# An antibody Fv against a Nitrobacter carrier domain

Our target was a carrier domain-containing protein from Nitrobacter, and the sequence may be just one domain of it. The site was a largely helical surface, with nonpolar side chains bordered by acidic residues and loops.

Target sequence: MKDASKSEVELASLILGYLCEAAPDQAASLTVDAKILDVIDSFSFVEMFGFIEAERGAAIDLSKAGPQDLETVQSFARFLSRI

Starting Fv: VH: QVQLQQSDAELVKPGASVKISCKASGYTFTKYFMHWAKQKPEQGLEWIGYIYPRKDYTKYNEKFKGKATLTADKSSSTAYMQLNSLTSEDSAVYFCKREPPFHWGQGTTLTVSS VL: DIQMTQSPASLSVSVGETVTITCRASENILDFLAWYQQKQGKSPQLLVYAASNLADGVPSRFSGSGSGTQYSLKINSLQSEDFGSYYCQHYFMPPYTFGGGTRLEIK

Here is the predicted structure of the unmutated complex.
Amino acid sequence: MKDASKSEVELASLILGYLCEAAPDQAASLTVDAKILDVIDSFSFVEMFGFIEAERGAAIDLSKAGPQDLETVQSFARFLSRI
Amino acid sequence: QVQLQQSDAELVKPGASVKISCKASGYTFTKYFMHWAKQKPEQGLEWIGYIYPRKDYTKYNEKFKGKATLTADKSSSTAYMQLNSLTSEDSAVYFCKREPPFHWGQGTTLTVSS
Amino acid sequence: DIQMTQSPASLSVSVGETVTITCRASENILDFLAWYQQKQGKSPQLLVYAASNLADGVPSRFSGSGSGTQYSLKINSLQSEDFGSYYCQHYFMPPYTFGGGTRLEIK
């Protein structure tokens, strides 16, 4: 059982953890300002969504996401915290 | 090099079940999602679902819930798709695929014949 | 579910011509769109991802474009090896649906 609006900080940590594993060459320089699609490709980005669902044990609905929600680690974490 | 080797073609009777395998090599099997797709002869493709082997997390196209069951054996780096209660509508080529980067298995032809 | 409407279903053209294949999504898919080529009896191969990015090793005569709900694949100066079937697929949110396909044949 987990709060459906998991805090933005915890969600950002999950996202950064995924990016660090996917792009170890860039791991030391990644921050919440990182543009996700500059680090991983769009296929990896969509599979990151499945990774977050698996880690949280709860489904996530992307139907309300706009382009700016998907831009950075911070914006995506903020979007995920609202839904 | 990444390879996805699928099991051989199957000829089965209606009402039976079949389990199609997809053996992965050349990468860390548990790190990537494995997707499955169906292609009927002379027709388009349908996405069936995926499995994330690290967590045994699955997601299905609603059309295939109850029809398909996706599993993975981490010790053999093999993904499986079981298809139940087969009918002629299940006759198709079935592909496994890894994303990312994109690699497709060679396909497994299933023929359900009365 | 997001539906993909692909057109035309088939084309009969000559080597050297330029072709355009289109896909319309029933909802905004935010450029999470792939194009595949499939030869008779083979597995599909990725041509374009993220609407406009060429996959590694794909000739520059292929290009993808579009945004929102409208996307296109263009093949300039068509070569004999380009005949086959083409599919779009969105990968924005499950289910990851495909277009109905376009069979590209020699005139």

Numbering runs sequentially along each chain, without an antibody scheme. Binder residues carry VH or VL, and the rest are the target's. Every structure and every shift in binding came from computation, with no experiment to confirm them.

At the outset, VL lay against target S42, F43, F45 and V46, while VH shared F43 and covered the stretch from E47 to E55. A script chose the substitutions, and each mutant was built on, and compared with, the best design so far.

## Around F43 and the helix that follows

The first mutant, VL A34->I, left predicted affinity about the same. Alanine had only grazed F43, whereas the longer isoleucine packed against it, and VH F33 gained a backbone hydrogen bond to E47. With F43 already well surrounded, more contact perhaps added little. The starting design stayed.

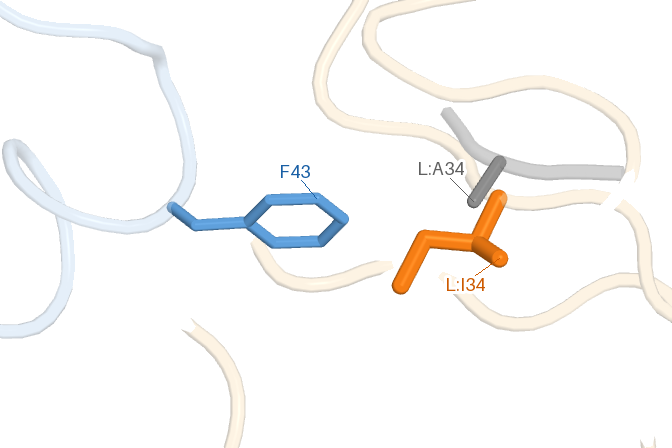
VL A34->I beside target F43, with the old side chain gray, the new one orange and target residues blue. The close-ups each come from a single predicted structure, whose polar contacts are dashed; the text follows the consensus of the predictions, so the two can differ.

VH F102->V/VL L30->A/VL Y49->F/VL Y96->M was predicted to bind more weakly and was dropped. VH V102 and VL F49 still met F43, as their predecessors had. But VL A30 lost the leucine's contact with P67, VL M96 only brushed V46, where tyrosine had packed, and VL F32 came away from L70. Thinner nonpolar packing was a plausible cause, though no single substitution could be blamed.

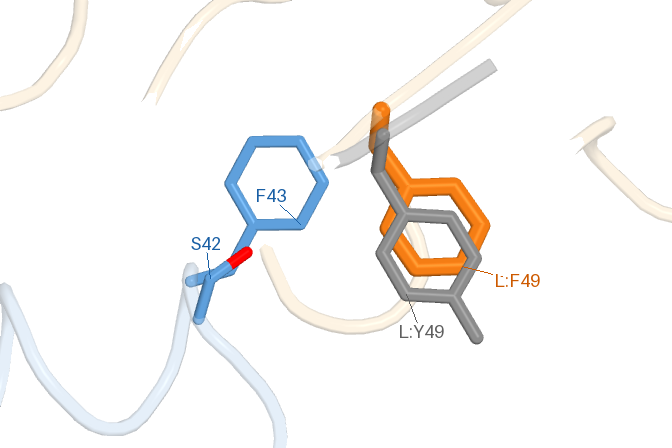
VL Y49->F with target S42 and F43.

With VL Y91->A, predicted affinity was far lower. This CDR-L3 tyrosine had hydrogen-bonded to S42 and packed against S42, F43 and V46. The mutant could not be placed reliably on the target, suggesting that a methyl group could not cover for the ring and hydroxyl here. We kept the tyrosine.

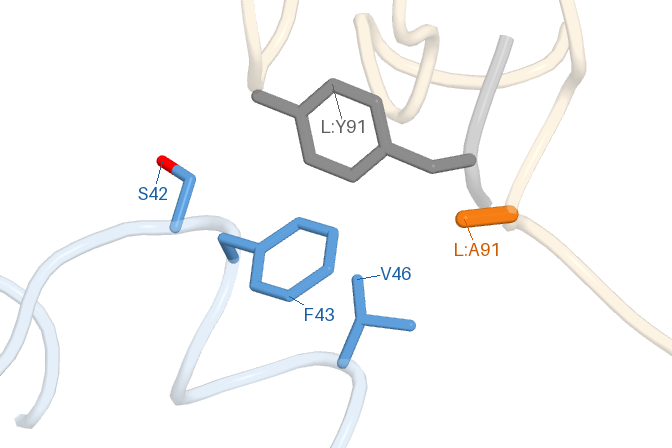
VL Y91->A with target S42, F43 and V46.

The modelled interface deteriorated sharply with VH Y57->P, which was also discarded. In CDR-H2, the tyrosine had rested on E53 and A54 and hydrogen-bonded to E53. Proline has neither its reach nor its hydroxyl, and it constrains the backbone. Any of these might have mattered, but no dependable complex emerged to tell us.

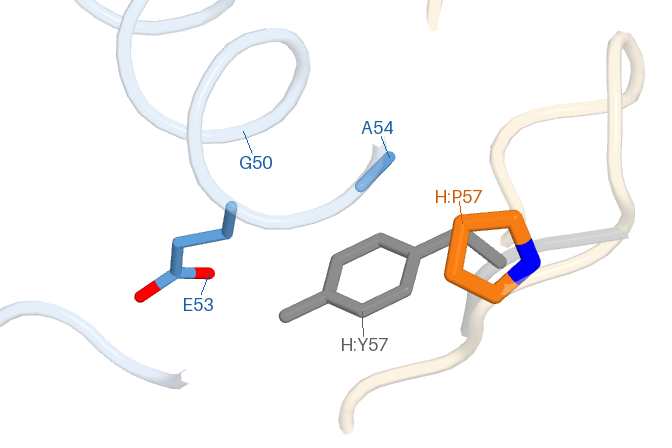
VH Y57->P laid onto the earlier design's pose, with target G50, E53 and A54.

VL Y91->T was predicted to bind far more weakly, and its placement was uncertain. Threonine offers a hydroxyl, but on a short, branched side chain. It probably could not span S42, F43 and V46 as tyrosine had. The starting design remained our reference.

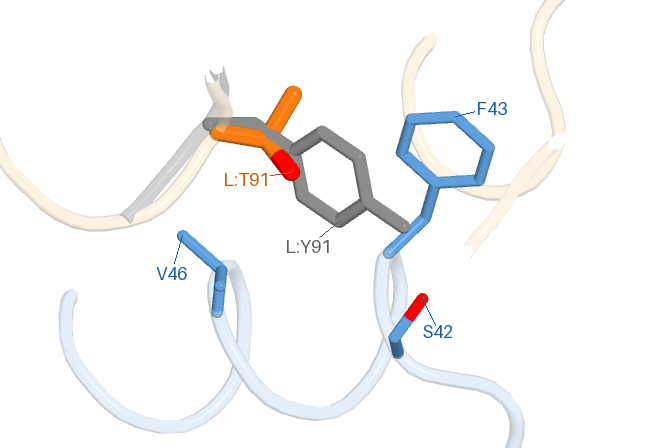
VL Y91->T laid onto the earlier design's pose, with target S42, F43 and V46.

## The nonpolar patch by L62 and the acidic rim

Predicted affinity was higher with VL F92->W. The phenylalanine in CDR-L3 had made only glancing contact with L62 and L70. Tryptophan packed against both and also reached F49 and A65, so its larger ring system seemed to fill a nonpolar patch that had been poorly covered. This became the best design so far.

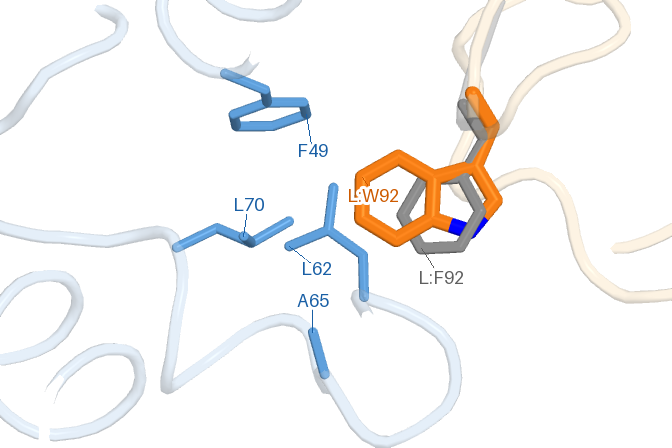
VL F92->W with target F49, L62, A65 and L70.

For VH K31->R/VH Y52->R/VH Y57->W/VL Y96->R, predicted affinity was much lower. The arginines hardly reached E21, F51 and V46, against which VH K31, VH Y52 and VL Y96 had respectively packed, and VH R52 also lost A54. VH W57 stayed on E53 and A54 but lacked the tyrosine's hydrogen bond.

Elsewhere, the VH H35 hydrogen bond to E47, the VH R54 salt bridge with E21 and the VH K55 contact with A54 disappeared. Charged groups facing nonpolar F51 and V46 may have been a poor match, although the substitutions were not separated. None was kept.

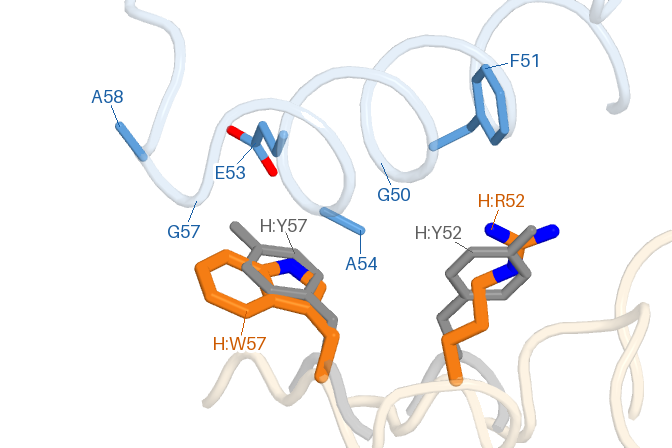
VH Y57->W/VH Y52->R with target G50, F51, E53 and A54.

## The face bearing S42 and V46

The modelled interface deteriorated with VL F32->L. The CDR-L1 ring had lain across S42, F45 and V46, while leucine merely skimmed S42 and V46. A close approach between the like charges of VH E99 and target E47 also vanished, but the loss of a broad, flat surface apparently outweighed any relief. Phenylalanine stayed.

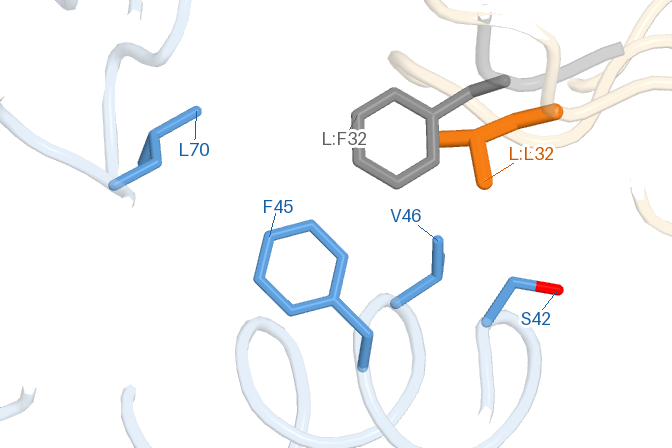
VL F32->L with target S42, F45, V46 and L70.

VH F33->W/VH Y57->Q/VH F102->R/VL F32->Y was predicted to bind much more weakly. It altered aromatics across the site: VH F33 on E47 and G50, VH Y57 on E53 and A54, VH F102 on F43, and VL F32 on S42, F45 and V46. With no trustworthy model of the complex, we could not apportion the damage, and the set was dropped.

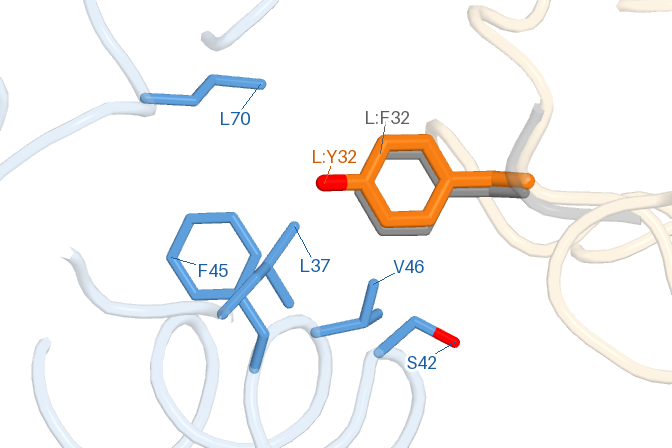
VL F32->Y laid onto the earlier design's pose, with target L37, S42, F45, V46 and L70.

VL Y91->L gave a far lower predicted affinity and no reliable binding position. Leucine is nonpolar enough for F43 and V46, but its side chain cannot make the tyrosine's hydrogen bond to S42. In these surroundings, that bond or the ring's shape seemed to be needed, and we retained tyrosine.

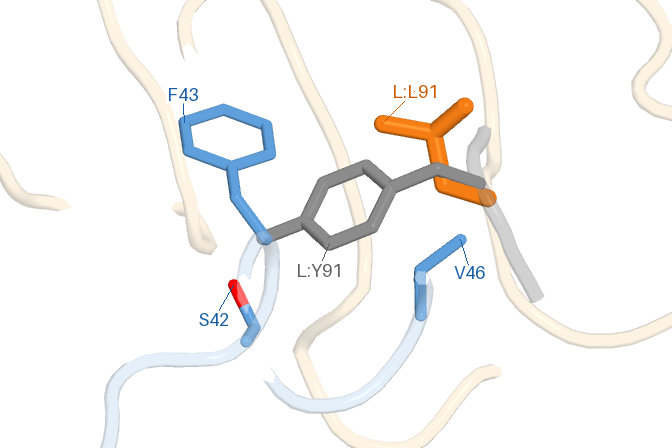
VL Y91->L with target S42, F43 and V46.

With VH H35->T/VH Y57->S/VH P100->F/VL Y91->W, the modelled interface deteriorated severely. The side chains that had hydrogen-bonded to E47 and E53 were shortened. Meanwhile, bulkier ones replaced VH P100, on F43 and S44, and VL Y91, on S42, F43 and V46. Lost bonds and crowding were both possible, but the placement was too doubtful to judge. This mutant was set aside.

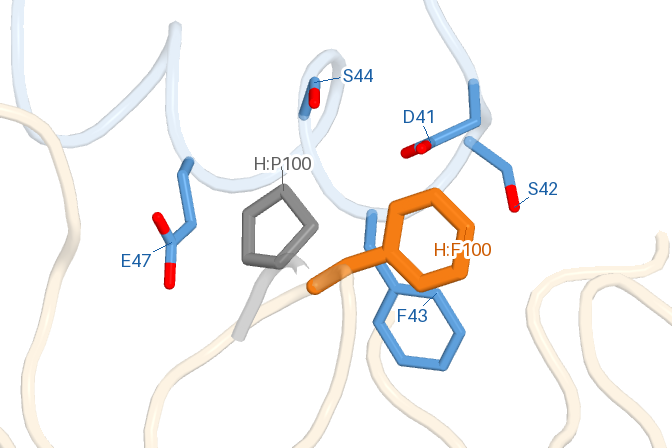
VH P100->F laid onto the earlier design's pose, with target D41, S42, F43, S44 and E47.

Predicted affinity was essentially unchanged by VL A50->S. The CDR-L2 alanine had scarcely met S42, and serine formed a hydrogen bond with it, while VH K31 lost contact with E21. Since VL Y91 already bonded to S42, another partner may have offered little. The best design so far still carried only VL F92->W.

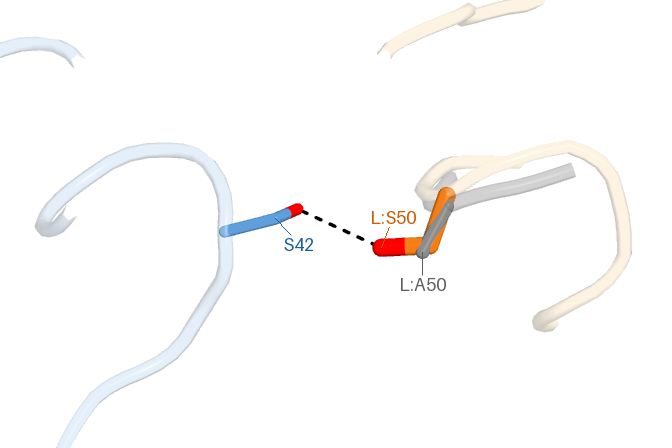
VL A50->S with target S42.

## CDR-H3 and CDR-L3

VH P100->K/VH F102->V/VL A50->S/VL Y91->L was predicted to bind more tightly and became the best design so far. Where proline had simply packed on F43 and S44, VH K100 hydrogen-bonded to Y18 and S44. VH V102 kept the contact with F43. VL L91 packed on F43 and V46 without the tyrosine's bond to S42, and VL S50 bonded to S42.

Farther off, VL F32 reached L37, VL Y49 reached D41, and the VH F33 backbone bonded to E47. The VH H35 bond to E47 was lost, as were the contacts of VH K31 with E21 and VH Y52 with A54.

Recall that the leucine alone had been very costly and the serine alone neutral. Perhaps serine took over the bond to S42, or lysine supplied another anchor, but the credit belonged to the combination.

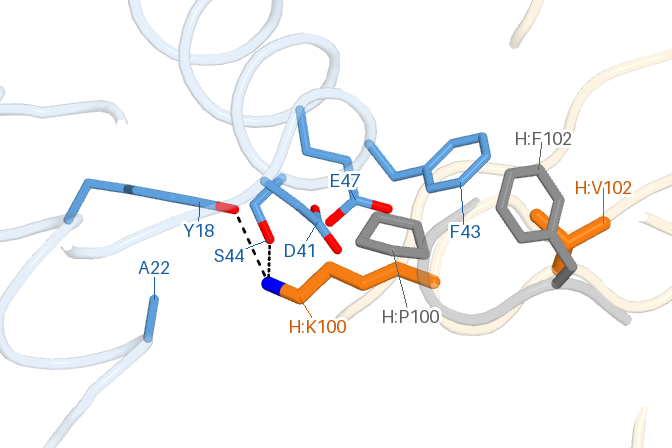
VH P100->K/VH F102->V with target Y18, F43, S44 and E47.

The modelled interface improved with VH E99->G, which was carried forward. Glutamate had packed against F43 and glycine hardly touched it, so the contacts did not explain the gain. An earlier model had placed this glutamate near E47, and removing a negative charge there may have helped, as might a more flexible CDR-H3.

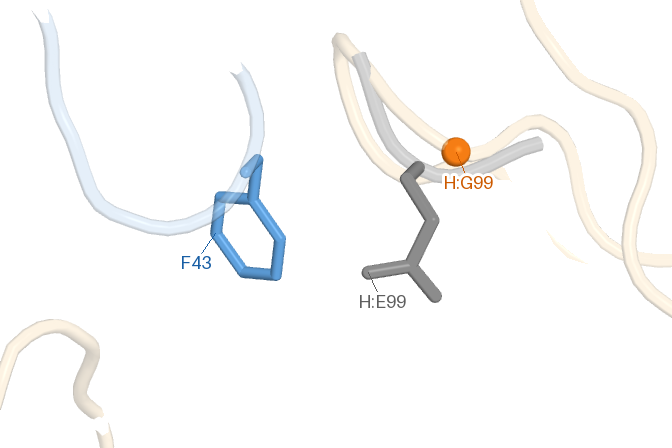
VH E99->G beside target F43.

Predicted affinity was lower with VL P94->V, so proline stayed. It had packed against F49, whereas valine made no consistent contact. VH F33 also lost F51, VL F32 lost L70, and VL M93 lost D61. In exchange, VH K55 gained packing on A54 and a salt bridge with E55, and VH Y57 a hydrogen bond to E53, but these did not compensate. Proline's rigidity may have held CDR-L3 in a useful shape.

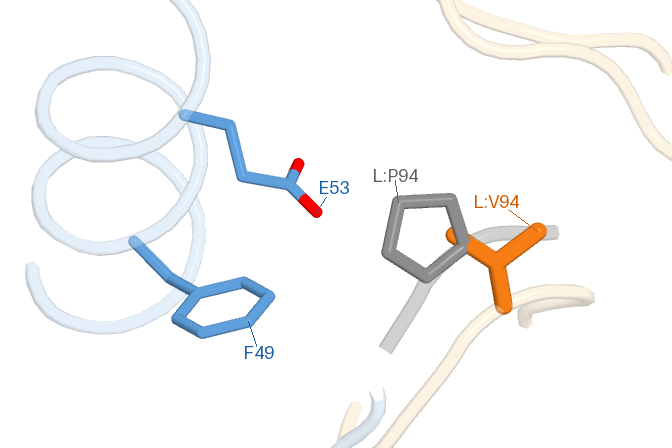
VL P94->V with target F49 and E53.

## The complete interface

The best design overall carried VH E99->G/VH P100->K/VH F102->V/VL A50->S/VL Y91->L/VL F92->W. Its interface was modelled with confidence, and it was predicted to bind far more tightly than the starting Fv.

Final Fv: VH: QVQLQQSDAELVKPGASVKISCKASGYTFTKYFMHWAKQKPEQGLEWIGYIYPRKDYTKYNEKFKGKATLTADKSSSTAYMQLNSLTSEDSAVYFCKRGKPVHWGQGTTLTVSS VL: DIQMTQSPASLSVSVGETVTITCRASENILDFLAWYQQKQGKSPQLLVYSASNLADGVPSRFSGSGSGTQYSLKINSLQSEDFGSYYCQHLWMPPYTFGGGTRLEIK

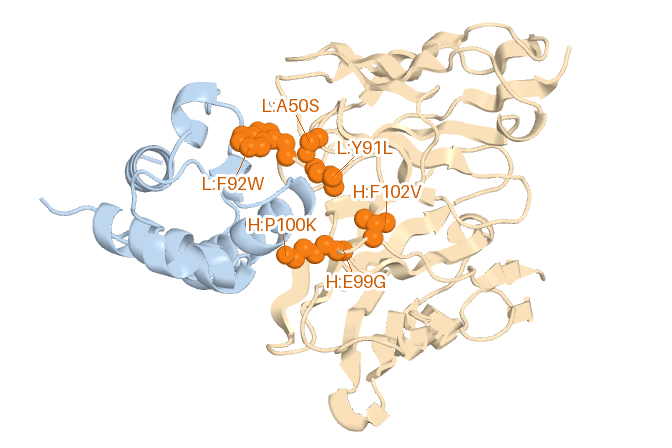
The whole final complex, with the target pale blue, the binder pale orange and side chains that differ from the start as orange spheres.

What did this target want? The predictions favored broad nonpolar coverage. F43 was enclosed by VH V102, VL L46, VL Y49 and VL L91, while V46 lay against VL L91 and VL Y96. A large aromatic at VL 92 suited the patch around L62, A65 and L70. Phenylalanine was preferred to leucine at VL 32, by F45, and proline to valine at VL 94, by F49. VH F33, VH Y52 and VH Y57 remained as aromatic cover for F51, and VH K59 paired with E53.

In CDR-H3, the predictions favored glycine over glutamate at VH 99, alongside a lysine at VH 100 that reached Y18 and S44. VL 91 called for tyrosine unless its surroundings changed too. Leucine served only in the combination that included VH K100 and VL S50, although the serine's bond to S42 was not among the final model's contacts.

The predictions argued against shrinking VL 91 on its own, putting proline at VH 57 and, less certainly, replacing aromatics with arginine opposite F51 and V46. An added contact or hydrogen bond was not enough to raise predicted affinity, especially when nonpolar packing was given up for it.